# Mutating a minibinder against a Triticeae retrotransposon gag domain protein

A phenylalanine stands out on one helix of the target, a retrotransposon gag domain-containing protein from Triticeae. In the starting model, both helices of a 69-residue minibinder close around its ring.

Target sequence: MCDHVVSATTTYALWHKIKDFFLANRDARFMILNRQYRNLKQGDLSVSEYARRLKLLTDALADIDHAVSEVDLTTQFLHGLDKRLDTIRVVLGDQGLPFDTVLSRVVLAEESQAQRAAAEGASAFAMAGGSSSGGGSSAGSSGGCGQGDRPTDRPSDRT

Starting binder sequence: MTVKEYFAFLDRLEDAIVRYLKNEKARYERLAGKSEEFPELAELEAMSIKQARQIFKEHRAIVRREAAQ

In silico complex, binder last:
């Protein structure tokens, strides 16, 4: 073989720099992912989509040696739930249940709320429909500005 | 290992590192769907590629200087 030439000290220096580079990259990735994890809230997301995003972030954190415990995940999940789910959050918050159990129960609670809202909307629409058949009469003064005329929860227009 | 063979090795290693850095972001994008939710990871990728290329640029300069002695 040739009598060459690149010293062991020089090659070692490269490997040391590469190691430090990957450690710094891992630390930067941790700071980004951990902030996203702690700041994630359900907002307008479905419970299932919110949970999926949380699990994605915890899986990414585990890949860089920052695994999140099941207790931490469950706590973060409950704390980030939208206010519409405060009742189930409080009920589940101190029971020490496995995450998958907590998730299933919160999904069912969200679905139950959606079914009740749909049933109430359909009932209100049926009543409004019957009322409009009689409503060719004067609706009284201009006092027909009641809120119950809207088909959505938003106080949006019934215009 | 000859200096010429070592530069060829450095080129392959640098390219492998850059491919790894690009694939890390792509992996998160596949798991999350569209990646527009991860601008900070895209910035980290760009900065990390720049840093990796600089490490190799500086190392090649050291090797060239030693080979000239």
């Amino acid at each position: 073989m040739c009598d060459h030439v690149v010293s062991a000290t020089t090659t070692y220096a490269l490997w040391h720099k590469i190691k430090d580079f990957f450690l710094a990259n891992r630390d930067a990735r941790f700071m980004i992912l951990n902030r996203q994890y702690r700041n994630l809230k359900q907002g307008d997301l479905s419970v299932s989509e919110y949970a999926r995003r949380l699990k994605l972030l915890t899986d990414a954190l585990a890949d860089i040696d920052h695994a999140v415990s099941e207790v931490d995940l469950t706590t973060q999940f409950l704390h980030g739930l939208d206010k519409r789910l405060d009742t189930i959050r409080v009920v589940l918050g101190d029971q020490g249940l496995p995450f998958d159990t907590v998730l299933s129960r919160v999904v069912l609670a969200e679905e139950s709320q959606a079914q009740r809202a749909a049933a109430e909307g359909a009932s209100a629409f049926a009543m409004a429909g019957g009322s409009s058949s009689g409503g060719g009469s004067s609706a009284g003064s201009s006092g027909g500005c009641g809120q119950g005329d809207r088909p959505t929860d938003r106080p949006s227009d019934r215009t | 290992m000859t200096v010429k063979e070592y530069f060829a090795f450095l080129d392959r290693l640098e390219d492998a590192i850059v491919r790894y850095l690009k694939n890390e972001k792509a992996r998160y994008e596949r798991l999350a769907g569209k990646s527009e939710e991860f601008p900070e990871l895209a910035e980290l990728e760009a900065m990390s590629i720049k840093q990796a290329r600089q490490i190799f640029k500086e190392h090649r300069a050291i090797v060239r200087r030693e080979a000239a002695q």

All structures and outcomes here are computed predictions, and none is a measurement. A script chooses the mutations, and each trial is compared with the parent sequence, the best design up to that point.

## Trial 1: L41D and E58Y

The L41D/E58Y variant's predicted grip on the target is no tighter or looser than before. In the binder's second helix, L41 rests against target I32, whereas D41 forms a salt bridge with target R29, perhaps offsetting the lost hydrophobic contact. Binder position 58 only grazes target K17 with either side chain. The parent sequence stays.

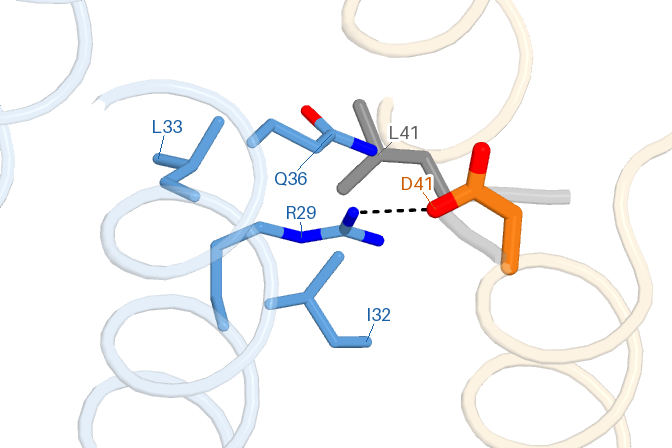
L41D beside target R29, I32, L33 and Q36, with the old side chain gray, the new one orange and target residues blue. Here and below, any dashes link polar atoms that lie close in one sampled model; some don't hold up in repeat predictions, and the text doesn't count them.

## Trial 2: L21F and A52V

If L21F and A52V are introduced, binding is expected to stay about the same. Both positions face target F21, from opposite binder helices. The new ring also reaches target F22 and N25, but binder I17 and Y20 lose contact with target I18 and F22, respectively. The extra bulk seems only to redistribute the packing, and neither mutation is kept.

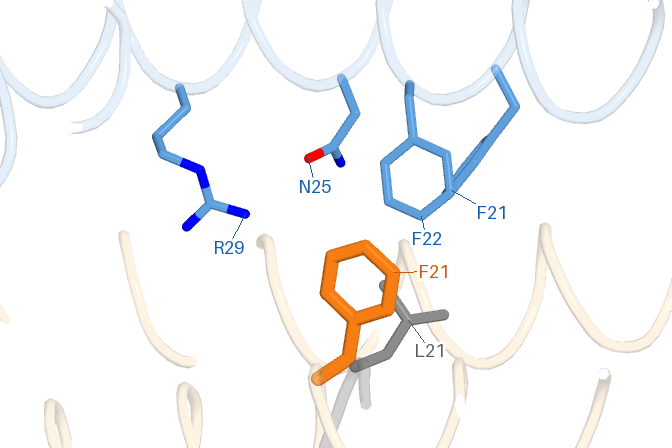
L21F with target F21, F22, N25 and R29.

## Trial 3: L21M and L44E

Following L21M and L44E, the complex shows impaired binding in the model. Binder M21 still meets target F21. In the second helix, L44 lies across target A28, R29 and I32, while E44 loses R29 despite their opposite charges. A carboxylate may suit this largely nonpolar patch poorly, although L21M could share the blame. Both are discarded.

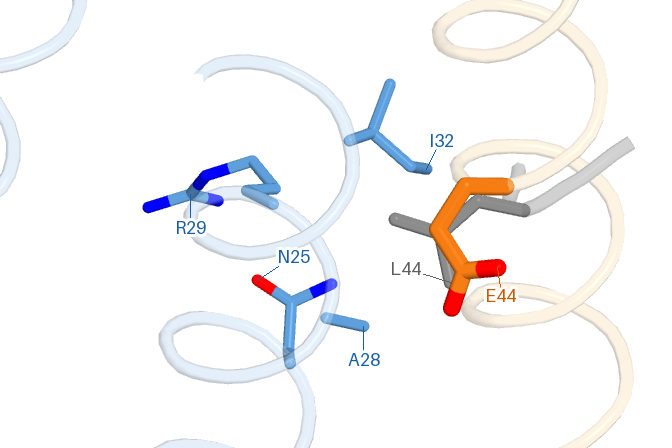
L44E with target N25, A28, R29 and I32.

## Trial 4: F56Y

For this binder, F56Y is predicted to be binding-neutral. The second-helix ring keeps target I18 and adds L14, while binder Y6 and L13 lose target T11 and W15, respectively. The hydroxyl appears tolerated but offers no net benefit, so F56 remains.

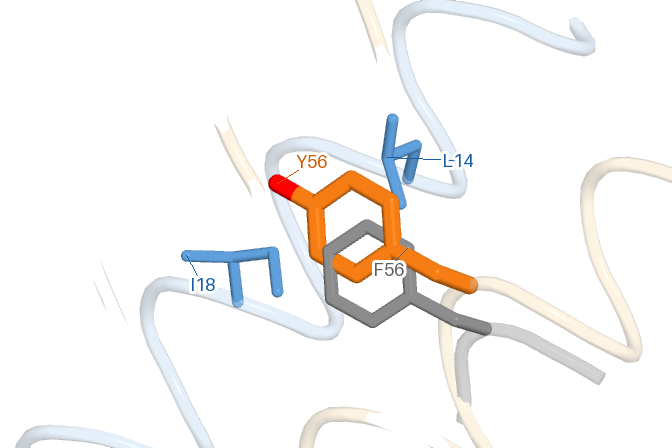
F56Y with target L14 and I18.

## Trial 5: K34Q, L44F and Q54K

Together, K34Q, L44F and Q54K boost predicted affinity for the target. At the end of the binder's first helix, K34 has no lasting contact, whereas Q34 makes a backbone hydrogen bond to target R52. Removing a positive charge near that arginine may help. Binder F44 retains the leucine's partners and adds target N25, while position 54 stays out of contact.

Binder S35 also settles against target R53, and binder E37 against target Q36 and L40. This trial cannot apportion the credit, and all three mutations enter the parent sequence.

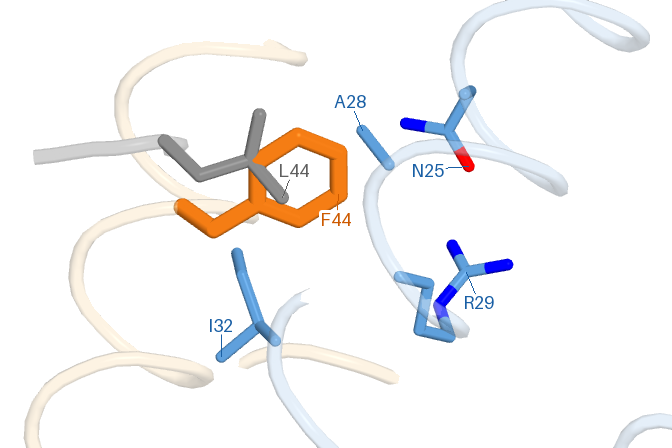
L44F with target N25, A28, R29 and I32.

## Trial 6: E36P

Applied to the parent sequence, E36P favors binding in the prediction. At the start of the binder's second helix, E36 only brushes target R53, whereas P36 lies against it, though binder S35 gives up its own contact there. Proline fits well in the first turn of a helix, and may steady this corner while offering a nonpolar face to the arginine's long side chain. E36P is carried forward.

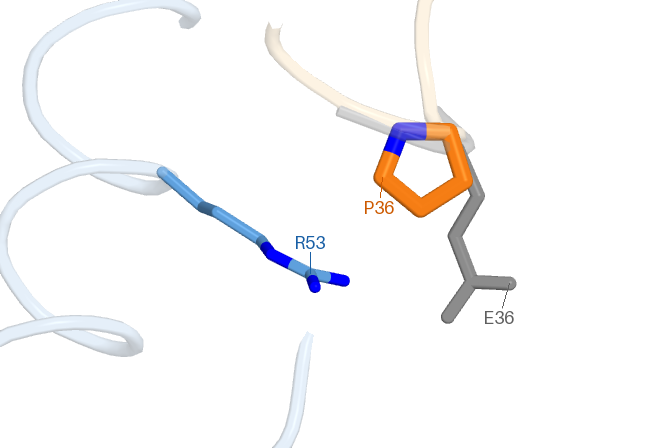
E36P beside target R53.

## Trial 7: Y6D, L41K and F44M

The Y6D/L41K/F44M variant's computed grip is far looser than before. In the parent sequence, binder Y6 covers target V6 and T11, binder L41 meets target R29, I32 and L33, and binder F44 spans target N25 to I32. The variant cannot be placed reliably, so its contacts are unknown. Putting charges on two hydrophobic patches, including a lysine near target R29, is a plausible cause. All three mutations are dropped.

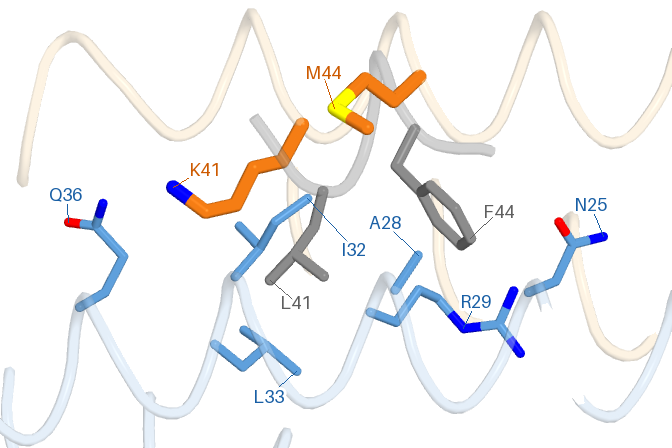
F44M and L41K with target N25, A28, R29, I32, L33 and Q36.

## Trial 8: M1L, V3N and L31N

If M1L, V3N and L31N are introduced, binding is expected to weaken sharply. At the binder's N-terminus, M1 and V3 pair backbone to backbone with target V6 and H4, respectively. Both hydrogen bonds vanish, and N3 keeps only its packing with H4. Late in the first helix, N31 loses the leucine's faint contact with target L56, and binder E37 loses its salt bridge to target R53. Either region could account for the decline. The parent sequence stands.

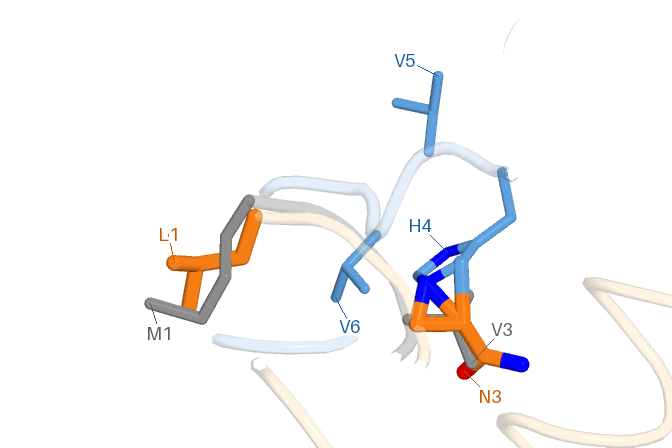
V3N and M1L with target H4, V5 and V6.

## Trial 9: Q34K, P36E and I62T

Following Q34K, P36E and I62T, the modelled complex shows severely impaired binding. The first two restore starting residues, giving up the backbone hydrogen bond to target R52 and the close fit against target R53. In the second helix, T62 loses the isoleucine's glancing contact with target T10 and K17. The result agrees with the earlier benefit of P36, though the other mutations may contribute. None is retained.

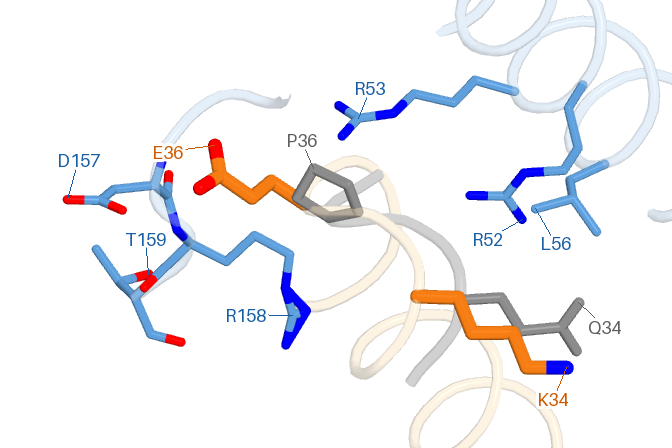
Q34K and P36E with target residues including R52, R53 and L56.

## Trial 10: R27K, S35N and E37D

For this binder, R27K, S35N and E37D together are predicted to hinder binding greatly. In the first helix, K27 fails to keep the arginine's salt bridge with target D63. Binder D37 makes a backbone hydrogen bond to target Q36, but loses the glutamate's salt bridge to target R53 and its packing with L57. Loop position 35 remains marginal, and binder Q34 loses its bond to target R52.

The charges are conserved, so side-chain reach and shape probably matter here. The parent sequence is unchanged.

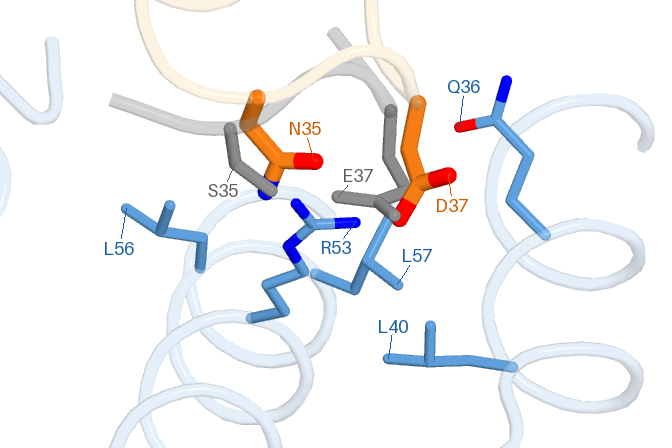
E37D and S35N with target Q36, L40, R53, L56 and L57.

## Trial 11: G33K

The G33K mutation leaves predicted affinity about where it was. Neither glycine nor lysine at this spot, late in the binder's first helix, holds a contact with the target, which may explain the tolerance. G33 stays.

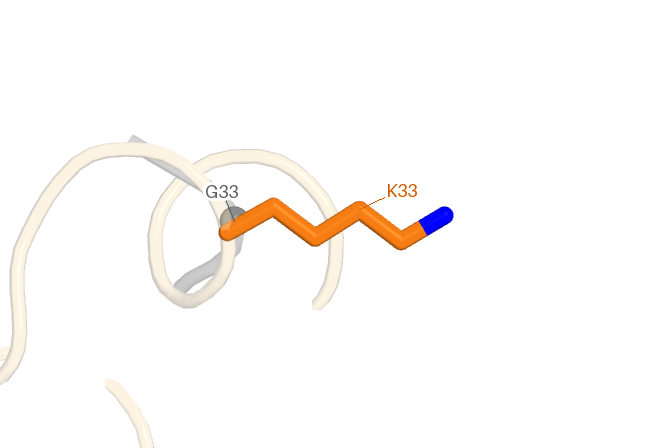
G33K, with no target residue close enough to be drawn.

## Trial 12: L31F

Applied to the parent sequence, L31F strongly disfavors binding in the model. Binder L31 merely skims target L56, while F31 presses against it. Binder Y28 loses target R29, but new contacts appear, including a hydrogen bond from binder Y20 to that arginine. These changes do not explain so large a decline. The ring may be too bulky near the turn between the helices, and L31 is kept.

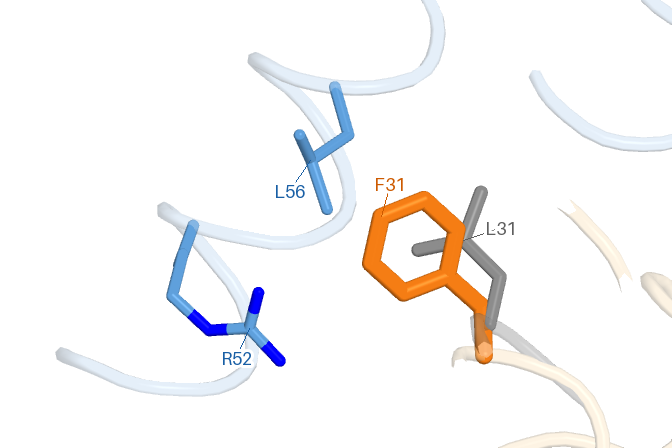
L31F with target R52 and L56, the old binder laid onto the new pose.

## Trial 13: F44L

The F44L variant's predicted grip is about as tight as before. Binder L44 loses target N25 but still covers A28, R29 and I32, and binder E24 gains a salt bridge with target R29. Either hydrophobic side chain seems to serve, which hints that the gain in trial 5 owes more to the other mutations. F44 remains in the parent sequence.

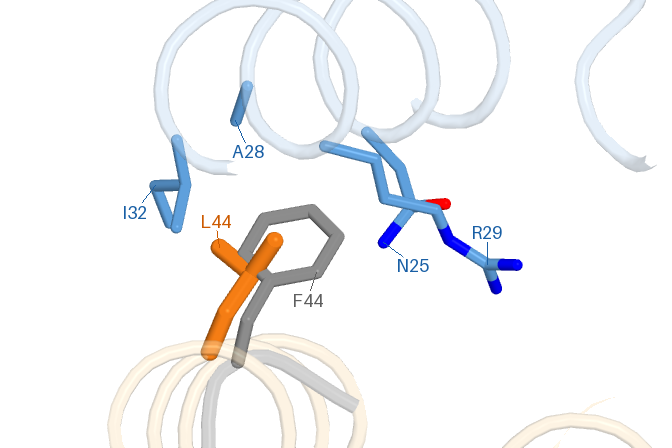
F44L with target N25, A28, R29 and I32.

## Trial 14: S35A and P39K

If S35A and P39K are introduced, binding is expected to improve. In the loop between the binder's helices, S35 only grazes target R53 and L56, whereas A35 nestles against R53. Position 39 has no lasting contact either way, but replacing its proline may let the second helix form more regularly.

Binder E37 gains target L40, binder F38 gains target L33, and binder Y20 hydrogen-bonds to target R29. The two mutations are not tested separately, and both are carried forward.

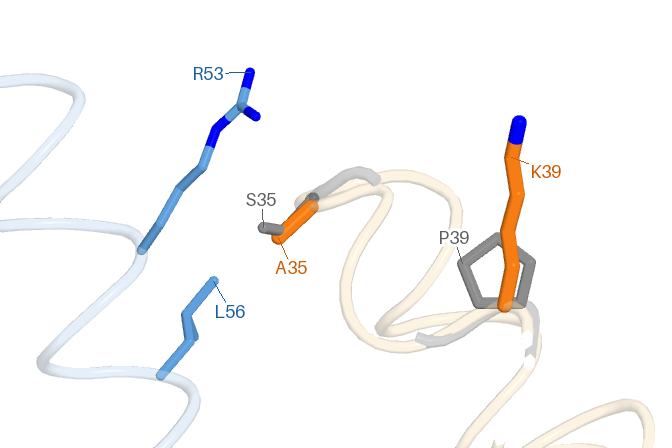
S35A and P39K with target R53 and L56.

## Trial 15: F38I

Following F38I, the complex shows impaired binding in the prediction. Near the start of the binder's second helix, F38 spans a hydrophobic patch formed by target L33, L56, L57 and A60. I38 reaches only L57, so the smaller, branched side chain probably leaves the patch underfilled. F38 is retained.

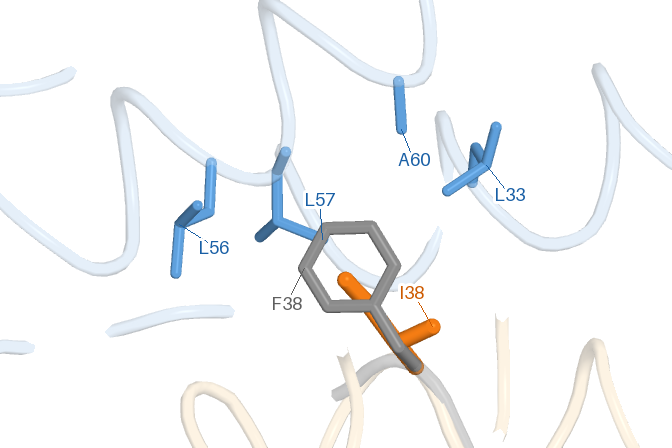
F38I with target L33, L56, L57 and A60.

## Trial 16: Y6M, E37I and A52V

For this binder, Y6M, E37I and A52V are predicted to hinder binding severely. Binder M6 still meets target V6 and T11, and binder V52 still meets target F21. Binder I37, however, loses target L40 and cannot form the salt bridge with R53. Its neighbors P36 and F38 lose target R53 and L33, respectively, and binder R27 comes close to the like-charged target R29. E37I is the likeliest cause, though it is not isolated. All three are discarded.

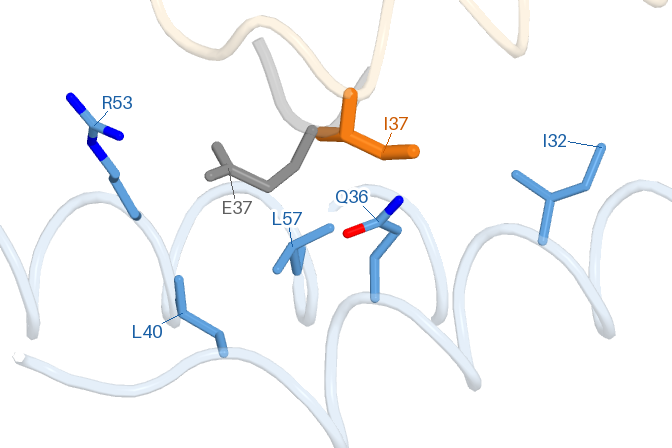
E37I with target I32, Q36, L40, R53 and L57.

## Trial 17: Y20D and E40I

The Y20D and E40I mutations spare predicted affinity for the target. In the binder's first helix, D20 abandons the tyrosine's contacts with target F22 and R29. In the second, I40 keeps touching target I32 and Q36, but loses the salt bridge to R35 and the hydrogen bond to Q36. The lost interactions may be dispensable, or offset by the isoleucine's hydrophobic surface. Neither mutation is adopted.

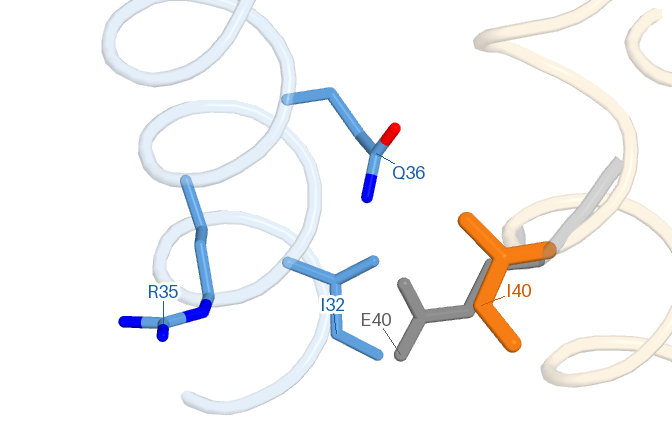
E40I with target I32, R35 and Q36.

## The resulting design

The best design comes from trial 14 and carries K34Q, S35A, E36P, P39K, L44F and Q54K. Its predicted binding is far better than that of the starting binder, and its interface is modelled with confidence.

Final binder sequence: MTVKEYFAFLDRLEDAIVRYLKNEKARYERLAGQAPEFKELAEFEAMSIKQARKIFKEHRAIVRREAAQ

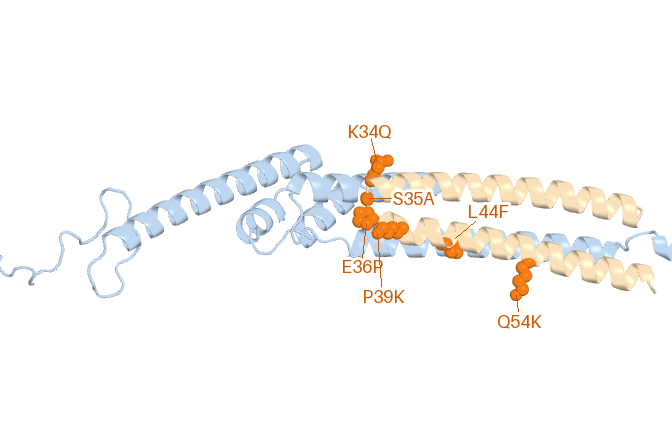
The final complex, with the target pale blue, the binder pale orange and side chains that differ from the start shown as orange spheres.

## What this target wants from a binder

The predictions favor a close fit where the binder turns past target R52 and R53: a neutral Q34, a small A35 and a proline at 36. Beside them, they favor the full-length glutamate at 37 for the salt bridge to target R53, and a broad aromatic ring at 38 over target L33, L56, L57 and A60. Binder R27 pairs with target D63. Only P36 and F38 among these are supported by single mutations.

Hydrophobic side chains carry much of the remaining modelled interface. Leucine or phenylalanine at binder position 44 covers target A28, R29 and I32, while binder L21, A52 and I55 surround target F21, where extra bulk brings no gain. At the far end, binder M1, V3 and Y6 hold target H4, V6 and T11.

The predictions argue against phenylalanine at binder position 31 and isoleucine at 38. Less certainly, because they come with other mutations, they also disfavor a shorter or nonpolar residue at 37, lysine at 27 or 41, an acid at 6 or 44, and changes that break the N-terminal backbone pairing.